This site asks a binder to handle two kinds of chemistry at once. The target, an HTH luxR-type domain-containing protein from an Acidobacteriota bacterium, presents a nonpolar patch of valine, leucine and methionine beside exposed backbone groups and a run of charged side chains. A partner has to cover the greasy surface while making up for the water it strips from the polar groups.

Target sequence: MQASRQLGHTSVGDGRGPKMGNTSRHIDLTPRERDVVRGVVAGWKNRQMAQEFGLTEQAVKNVLSNVYHKCHVRNRLELAMFAMRHHLVPD

The starting binder is a nanobody: DVQLVESGGGLVQAGGSLRLSCAASGFTLSDSNLYWGRQAPGKGREWVSGILGIGGEKAYASSVKGRFTISRDNAKNTLYLQMNNLKPEDTALYYCVKVSLSPSSGGRSGGVSAYWGQGTQVTVSS

The two are predicted to dock like this:
């Protein structure tokens, strides 16, 4: 079962962020960075993301570091909460 | 199929307490990140709290930190939100959320699905 949610804008494409007067419209994530954010919100570990996305674990860590910087968060739990609040993942 | 059913809402005076429950089926709680969200009338959604599947690490929005506690009972497959020292601004429809990611294709993430319950209303009177 999947219920719909009030998200304002759906933003699963590259380069176009959510619009609705939140701070996420100032954050421009690359497609790979969005892939990793999606994995974090879903609870995937770095090894799983590496395997699924054809990356090394170090590459996943590097992508996360860039995302943490762009989003001004310190860790993956903060990133997950930030991503949900700013509609960085689809509905 | 994933299902989430919230309960425990109601009318309470400011300063009071409520405990919300989210009964889950179709997945194991400890394998997923889970979140509580809320939406006040005429306002956008606000994420309140989250709990990691593995390790059980917890996070809270600054507006509720120190007053709300997220927890889960894996034997009952149920997520909880203990809300203490409630304020009128806590009035909202509260819902629990599970996020799933489909298997990757071509080295890119699959689709993301959010599973929500119907929500349970919390009303805090002054």
């Amino acid at each position: 079962m999947q219920a719909s949610r009030q998200l304002g804008h759906t933003s699963v494409g590259d380069g176009r962020g959510p619009k609705m007067g939140n701070t996420s419209r100032h954050i421009d994530l690359t497609p790979r960075e969005r892939d990793v954010v999606r994995g974090v919100v879903a609870g995937w570990k770095n090894r799983q993301m590496a395997q699924e996305f054809g990356l090394t674990e170090q590459a996943v860590k590097n992508v996360l570091s860039n995302v943490y910087h762009k989003c001004h968060v310190r860790n993956r739990l903060e990133l997950a909460m930030f991503a949900m609040r700013h509609h960085l993942v689809p509905d | 199929d994933v299902q989430l059913v919230e309960s425990g809402g109601g009318l309470v005076q400011a300063g009071g307490s409520l405990r919300l429950s989210c009964a889950a089926s179709g997945f194991t709680l400890s394998d997923s990140n889970l979140y509580w969200g809320r939406q006040a009338p005429g306002k956008g959604r606000e994420w309140v709290s989250g709990i990691l599947g593995i390790g059980g690490e917890k996070a809270y929005a600054s507006s509720v930190k120190g007053r709300f506690t997220i927890s889960r009972d894996n034997a009952k497959n149920t997520l909880y939100l203990q809300m203490n020292n409630l304020k009128p601004e806590d009035t909202a429809l509260y819902y629990c959320v599970k996020v799933s990611l489909s298997p990757s294709s071509g080295g890119r993430s699959g689709g993301v699905s959010a599973y929500w319950g119907q929500g349970t209303q919390v009303t805090v009177s002054s």

Numbering runs sequentially along each chain and follows no antibody scheme. All structures and changes in binding described here are computed, and none has been measured experimentally.

At the start, the nanobody's CDR1 hydrogen-bonds to the backbone of target Val40 and Val41, CDR2 lies against target Leu77 and Met81, and CDR3 reaches target Asp35, Arg38, Trp44 and Glu52. Each variant is built from, and compared with, the best design so far, called the template.

## Variant 1: G107H and S109H

In CDR3, the Gly107 backbone hydrogen-bonds to target Arg32, while Ser109 bonds to target Asp35 and Arg38. With histidine at both, the nanobody is a poorer predicted binder, and the template stays. No reliable pose emerges, so we can only suspect that the rings crowd a closely fitted loop.

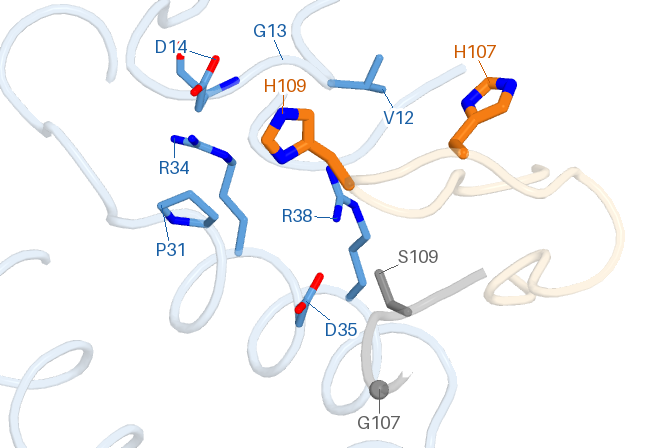
G107H and S109H laid onto the earlier pose near target Pro31, Asp35 and Arg38, with old side chains gray, new ones orange and target residues blue. Here and below, any dashes link polar atoms that lie close in one sampled model; some don't hold up in repeat predictions, and the text doesn't count them.

## Variant 2: Y35R and G50E

Binder Tyr35 hydrogen-bonds to the target's Val41 backbone and rests against its Met81, which binder Gly50 only grazes. This variant is expected to be a much weaker binder and is dropped. Its placement is uncertain, but burying two charges beside a nonpolar patch would plausibly be costly.

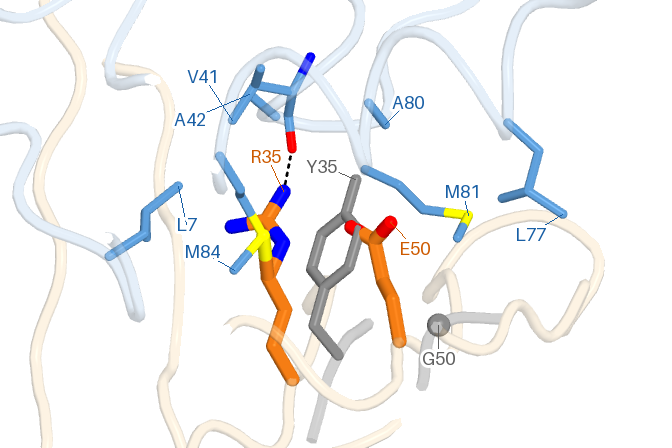
Y35R and G50E, with target Val41, Met81 and Met84.

## Variant 3: S113I and Y115A

Late in CDR3, Ser113 has no lasting contact, and Tyr115 just brushes target Met1 and Arg5. The swaps give a poorer predicted binder with no dependable pose, and are discarded. Such sparse contacts do not explain the loss.

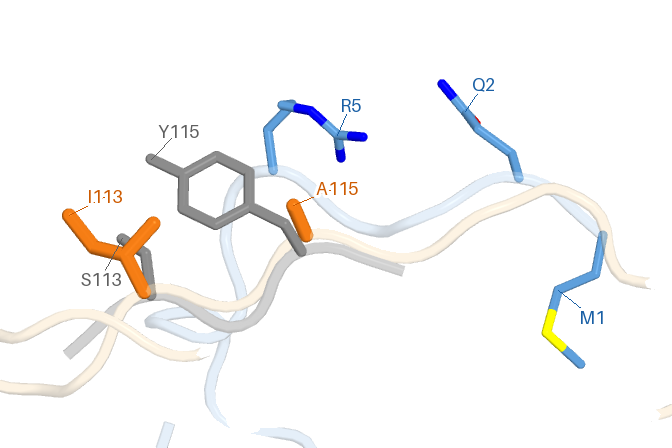
S113I and Y115A, with target Met1, Gln2 and Arg5.

## Variant 4: L101T and S104R

CDR3's Leu101 lies against target Arg38 and Trp44, and its Ser104 hydrogen-bonds to target Glu52. The result is expected to be a weaker binder, so the template stands. Arginine might in principle pair with that glutamate, but the complex is too uncertain to show it. One possible cost is threonine's smaller nonpolar surface.

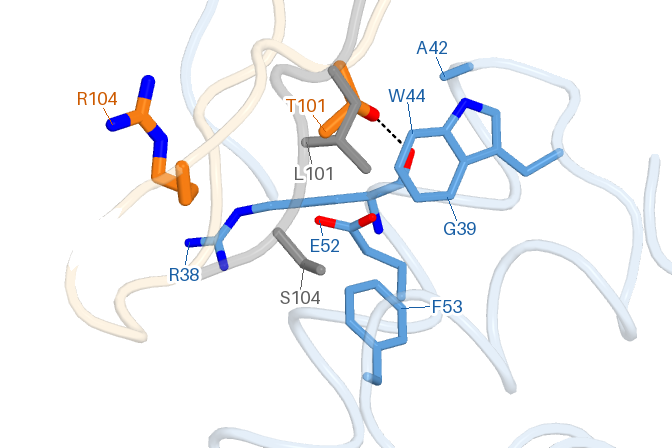
L101T and S104R, with target Arg38, Trp44 and Glu52.

## Variant 5: L101I and S109V

These swaps alter the leucine on target Arg38 and Trp44 and the serine bonded to target Asp35 and Arg38. Predicted binding is about the same, and the template is retained. In a shifted pose, Ile101 adds target Ala42, Val109 packs without hydrogen bonds, and binder Ser104 loses its bonds to target Glu52. Nonpolar contact may offset the polar losses.

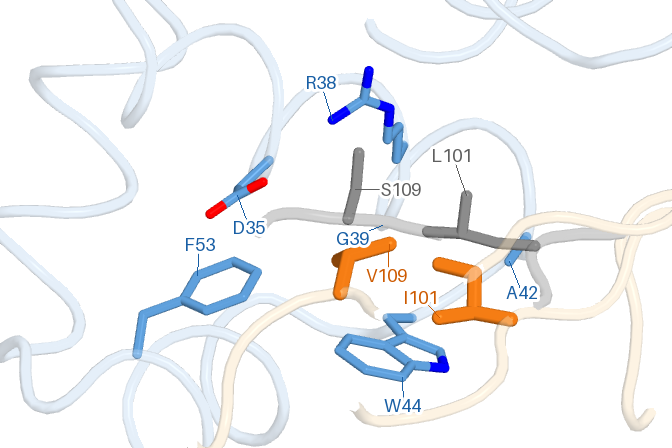
L101I and S109V, with target Asp35, Arg38, Ala42 and Trp44.

## Variant 6: A59S and G107V

Ala59 in CDR2 touches target Leu77 and Met81, and binder Gly107 bonds through its backbone to target Arg32. The pair makes a poorer predicted binder and is set aside. Without a trustworthy pose, either a hydroxyl on the greasy patch or lost glycine flexibility could be responsible.

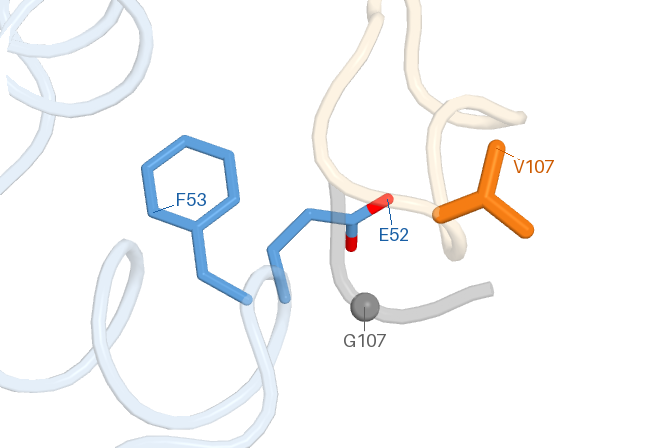
G107V, with target Glu52 and Phe53.

## Variant 7: P103V and G111T

Within CDR3, Pro103 scarcely reaches target Glu52, and Gly111 makes no persistent contact. This variant is expected to be a stronger binder and becomes the template. The pose shifts, Val103 settles against target Trp44 and Glu52, and binder Ser104 gives up its hydrogen bonds to that glutamate. Covering the tryptophan may help, although Thr111, still without a steady contact, could contribute through loop shape.

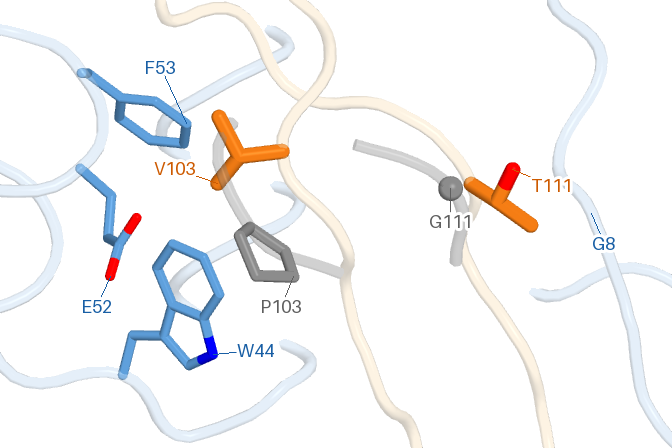
P103V and G111T near target Trp44 and Glu52, with the old binder laid onto the new pose.

## Variant 8: L101P and S109D

Binder Leu101 contacts target Arg38 and Trp44, and binder Ser109 bonds to target Asp35 and Arg38. Replacing them yields a far poorer predicted binder, which is not kept. The model cannot place it reliably. Proline may distort the loop, and aspartate would bring a negative charge toward target Asp35.

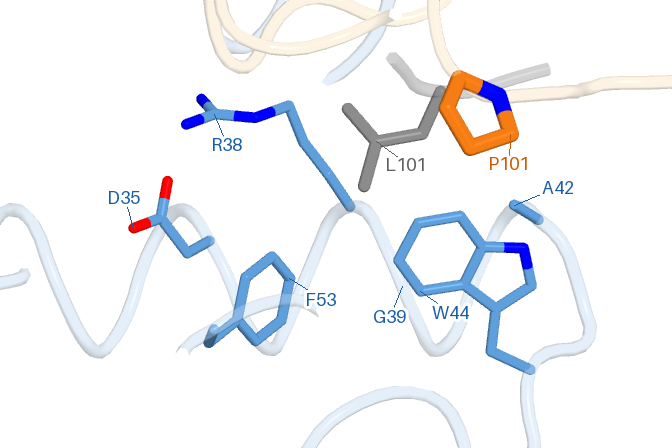
L101P, with target Arg38, Ala42 and Trp44.

## Variant 9: L34M and L52Q

Leu34 in CDR1 has no stable target contact, whereas Leu52 in CDR2 leans on target Leu77. The outcome is a better predicted binder, and both swaps carry forward. Met34 still makes no steady contact, and Gln52 only skims target Arg76. The pose shifts and sheds contacts, including binder Gly107's bond to target Arg32, so the interface offers no clear reason for the gain.

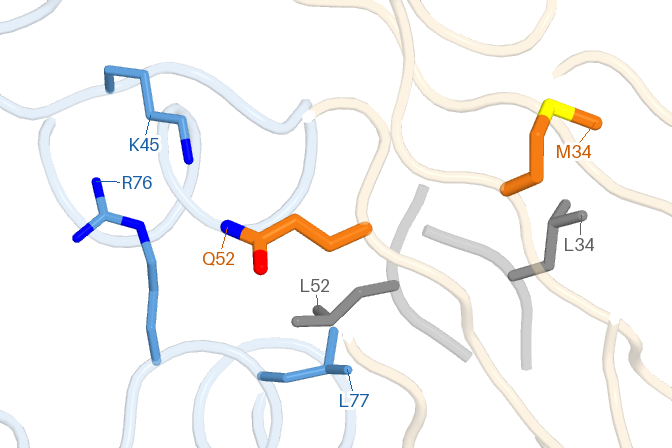
L34M and L52Q, with target Lys45, Arg76 and Leu77.

## Variant 10: V103S and S109D

Binder Val103 covers target Trp44 and Glu52, while Ser109 still bonds to target Asp35 and Arg38. We expect a weaker binder from this pair, so the template is unchanged. Ser103 hardly touches the valine's partners. Asp109 keeps the backbone bond but sets its charge beside target Asp35, and binder Arg108 loses packing there. Both repulsion and reduced packing probably contribute.

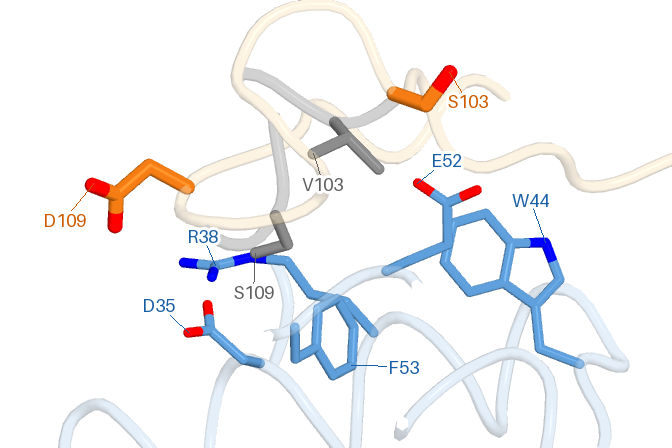
V103S and S109D, with target Asp35, Trp44 and Glu52.

## Variant 11: Y35F and E57P

Binder Tyr35 bonds to the target's Val41 backbone and lies on its Met81 and Met84, while CDR2's Glu57 grazes target Leu77. The variant is a poorer predicted binder and is left behind. Phe35 keeps the methionine contacts but lacks the hydrogen bond, suggesting that the hydroxyl matters. Pro57 could share the blame, and nearby binder Ile54 loses contact with target Lys45.

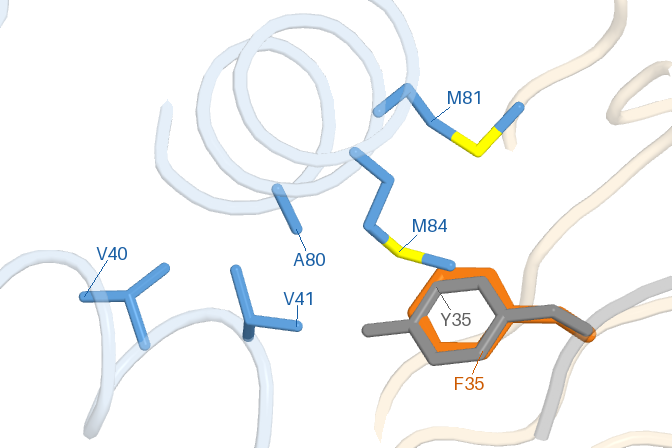
Y35F, with target Val41, Met81 and Met84.

## Variant 12: V99I and S113T

In CDR3, Val99 sits against target Val41 and Ala42, and Ser113 has no consistent partner. With each enlarged by one carbon, the nanobody is expected to be a stronger binder and takes over as the template. Ile99 spans target Val41 and Met84, and binder Gly107 regains its bond to target Arg32. Fuller packing is a reasonable inference, though an indirect effect of Thr113 cannot be excluded.

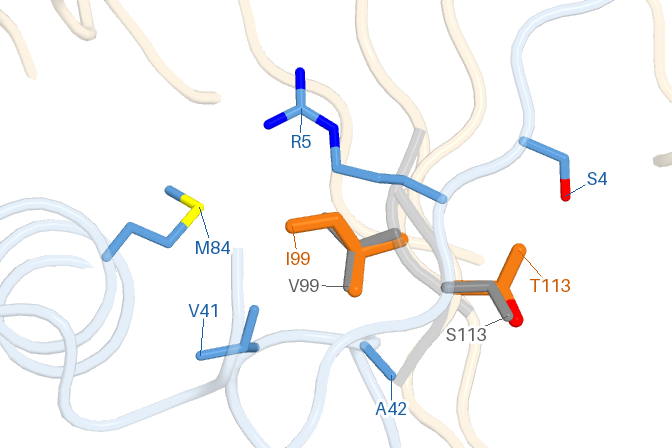
V99I and S113T, with target Val41, Ala42 and Met84.

## Variant 13: Y35G and L101G

Binder Tyr35 now touches target Ala80 as well as both methionines, and binder Leu101 remains on target Arg38 and Trp44. A much poorer predicted binder results, and the template holds. No convincing pose is found, probably because glycine removes packing from both regions and loosens the backbone.

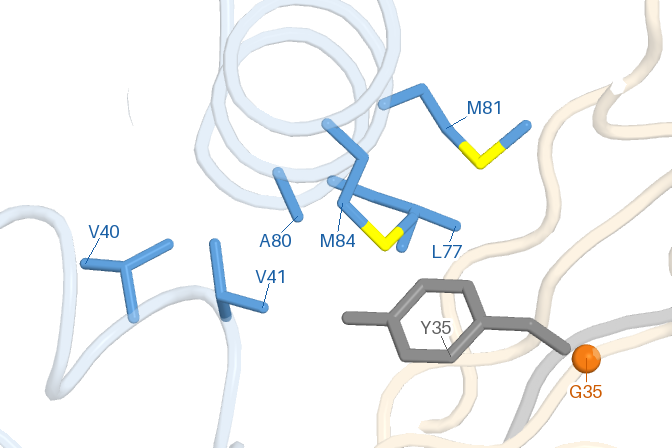
Y35G laid onto the earlier pose, with target Val41, Ala80, Met81 and Met84.

## Variant 14: D31Q and A59L

Asp31 in CDR1 lightly touches target Gly43, and Ala59 in CDR2 meets target Leu77. This combination is expected to be a weaker binder and is not adopted. Gln31 has no steady partner, while Leu59 reaches target Leu77, Glu78 and Met81. The added contact does not explain the decline, though leucine may be too bulky here.

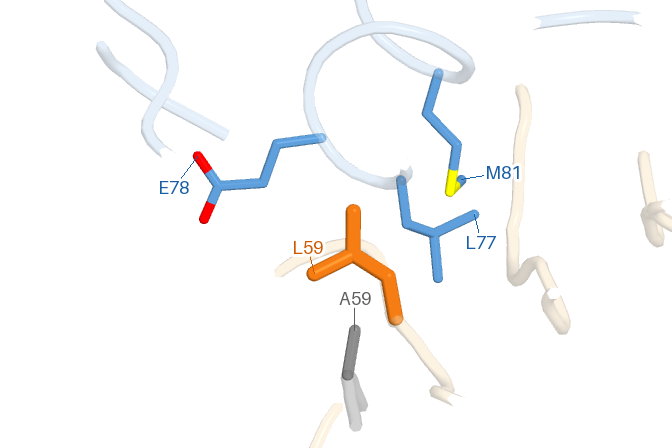
A59L, with target Leu77, Glu78 and Met81.

## Variant 15: G53P and I54D

In CDR2, Gly53 has no regular contact, and Ile54 rests on target Lys45. The swaps produce a better predicted binder, which becomes the template. The pose shifts, Pro53 brushes target Gly43, and binder Glu57 packs against target Leu77. Asp54 forms no lasting contact, so there is no salt bridge to the lysine to credit. Proline may instead steady a useful loop shape.

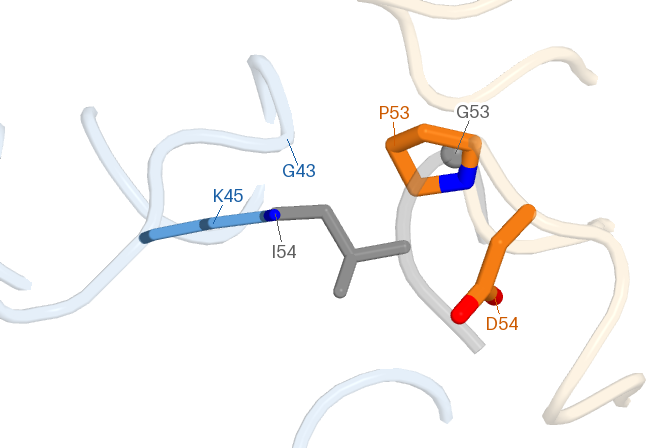
G53P and I54D, with target Gly43 and Lys45.

## Variant 16: Y35V and R108M

Binder Tyr35 links the target's Val41 backbone to its methionine patch, while binder Arg108 salt-bridges to target Asp35 and bonds to the backbone of target Pro31. The variant is expected to be a far weaker binder and is rejected. In an altered pose, Val35 retains only target Met81, and Met108 moves to target Arg38, Trp44 and Phe53. Losing polar anchors at both positions is the likely cause.

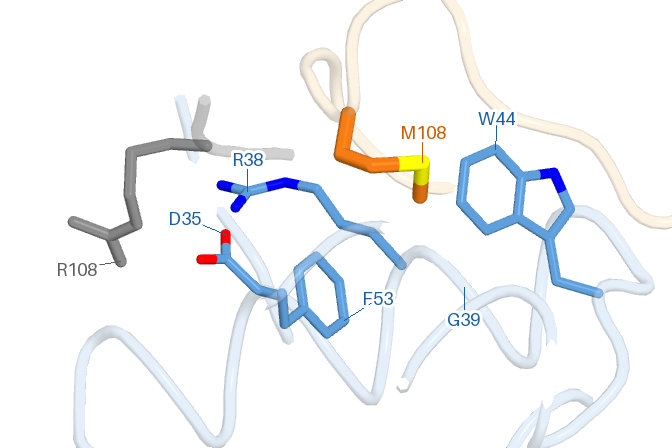
R108M near target Asp35, Arg38, Trp44 and Phe53, with the old binder laid onto the new pose.

## What the target wants

The best design is variant 15, a far better predicted binder than the start, with a confidently modelled interface. It carries L34M, L52Q, G53P, I54D, V99I, P103V, G111T and S113T.

Final sequence: DVQLVESGGGLVQAGGSLRLSCAASGFTLSDSNMYWGRQAPGKGREWVSGIQPDGGEKAYASSVKGRFTISRDNAKNTLYLQMNNLKPEDTALYYCVKISLSVSSGGRSGTVTAYWGQGTQVTVSS

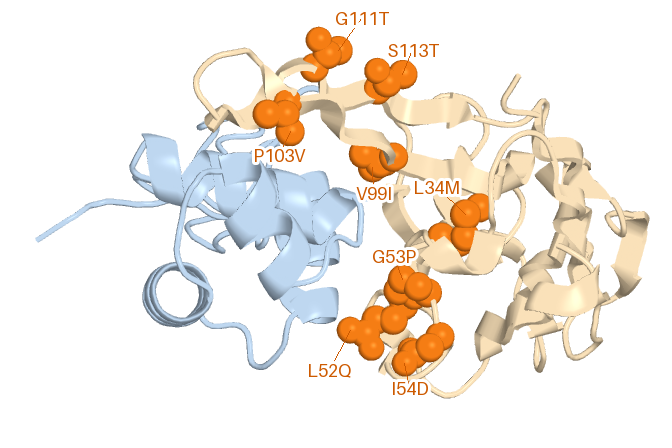
The final complex, with the target pale blue, the binder pale orange and side chains that differ from the start as orange spheres.

Because every swap came in a pair, preferences at single positions are inferences. The predictions favor tyrosine at binder position 35, where one side chain covers target Ala80, Met81 and Met84 and bonds to the Val41 backbone, with binder Asn33 satisfying target backbone groups alongside. They also favor branched nonpolar residues in CDR3: Ile99 against target Val41 and Met84, leucine or perhaps isoleucine at 101 against target Arg38 and Trp44, and Val103 against target Trp44.

Around target Arg32 and Asp35, the favored binder segment is Gly107, Arg108 and Ser109, which offers flexibility, a positive charge and a small hydrogen-bonding side chain. Valine at 109 is tolerated alongside Ile101. Facing target Leu77, the predictions favor keeping binder position 59 small and nonpolar.

They disfavor variants that shrink or charge binder position 35, put glycine, proline or threonine at 101, add bulk at 107, or place an acid next to target Asp35. Some predicted gains come from residues that hardly meet the target, so the shape of the loops presenting these side chains probably matters too.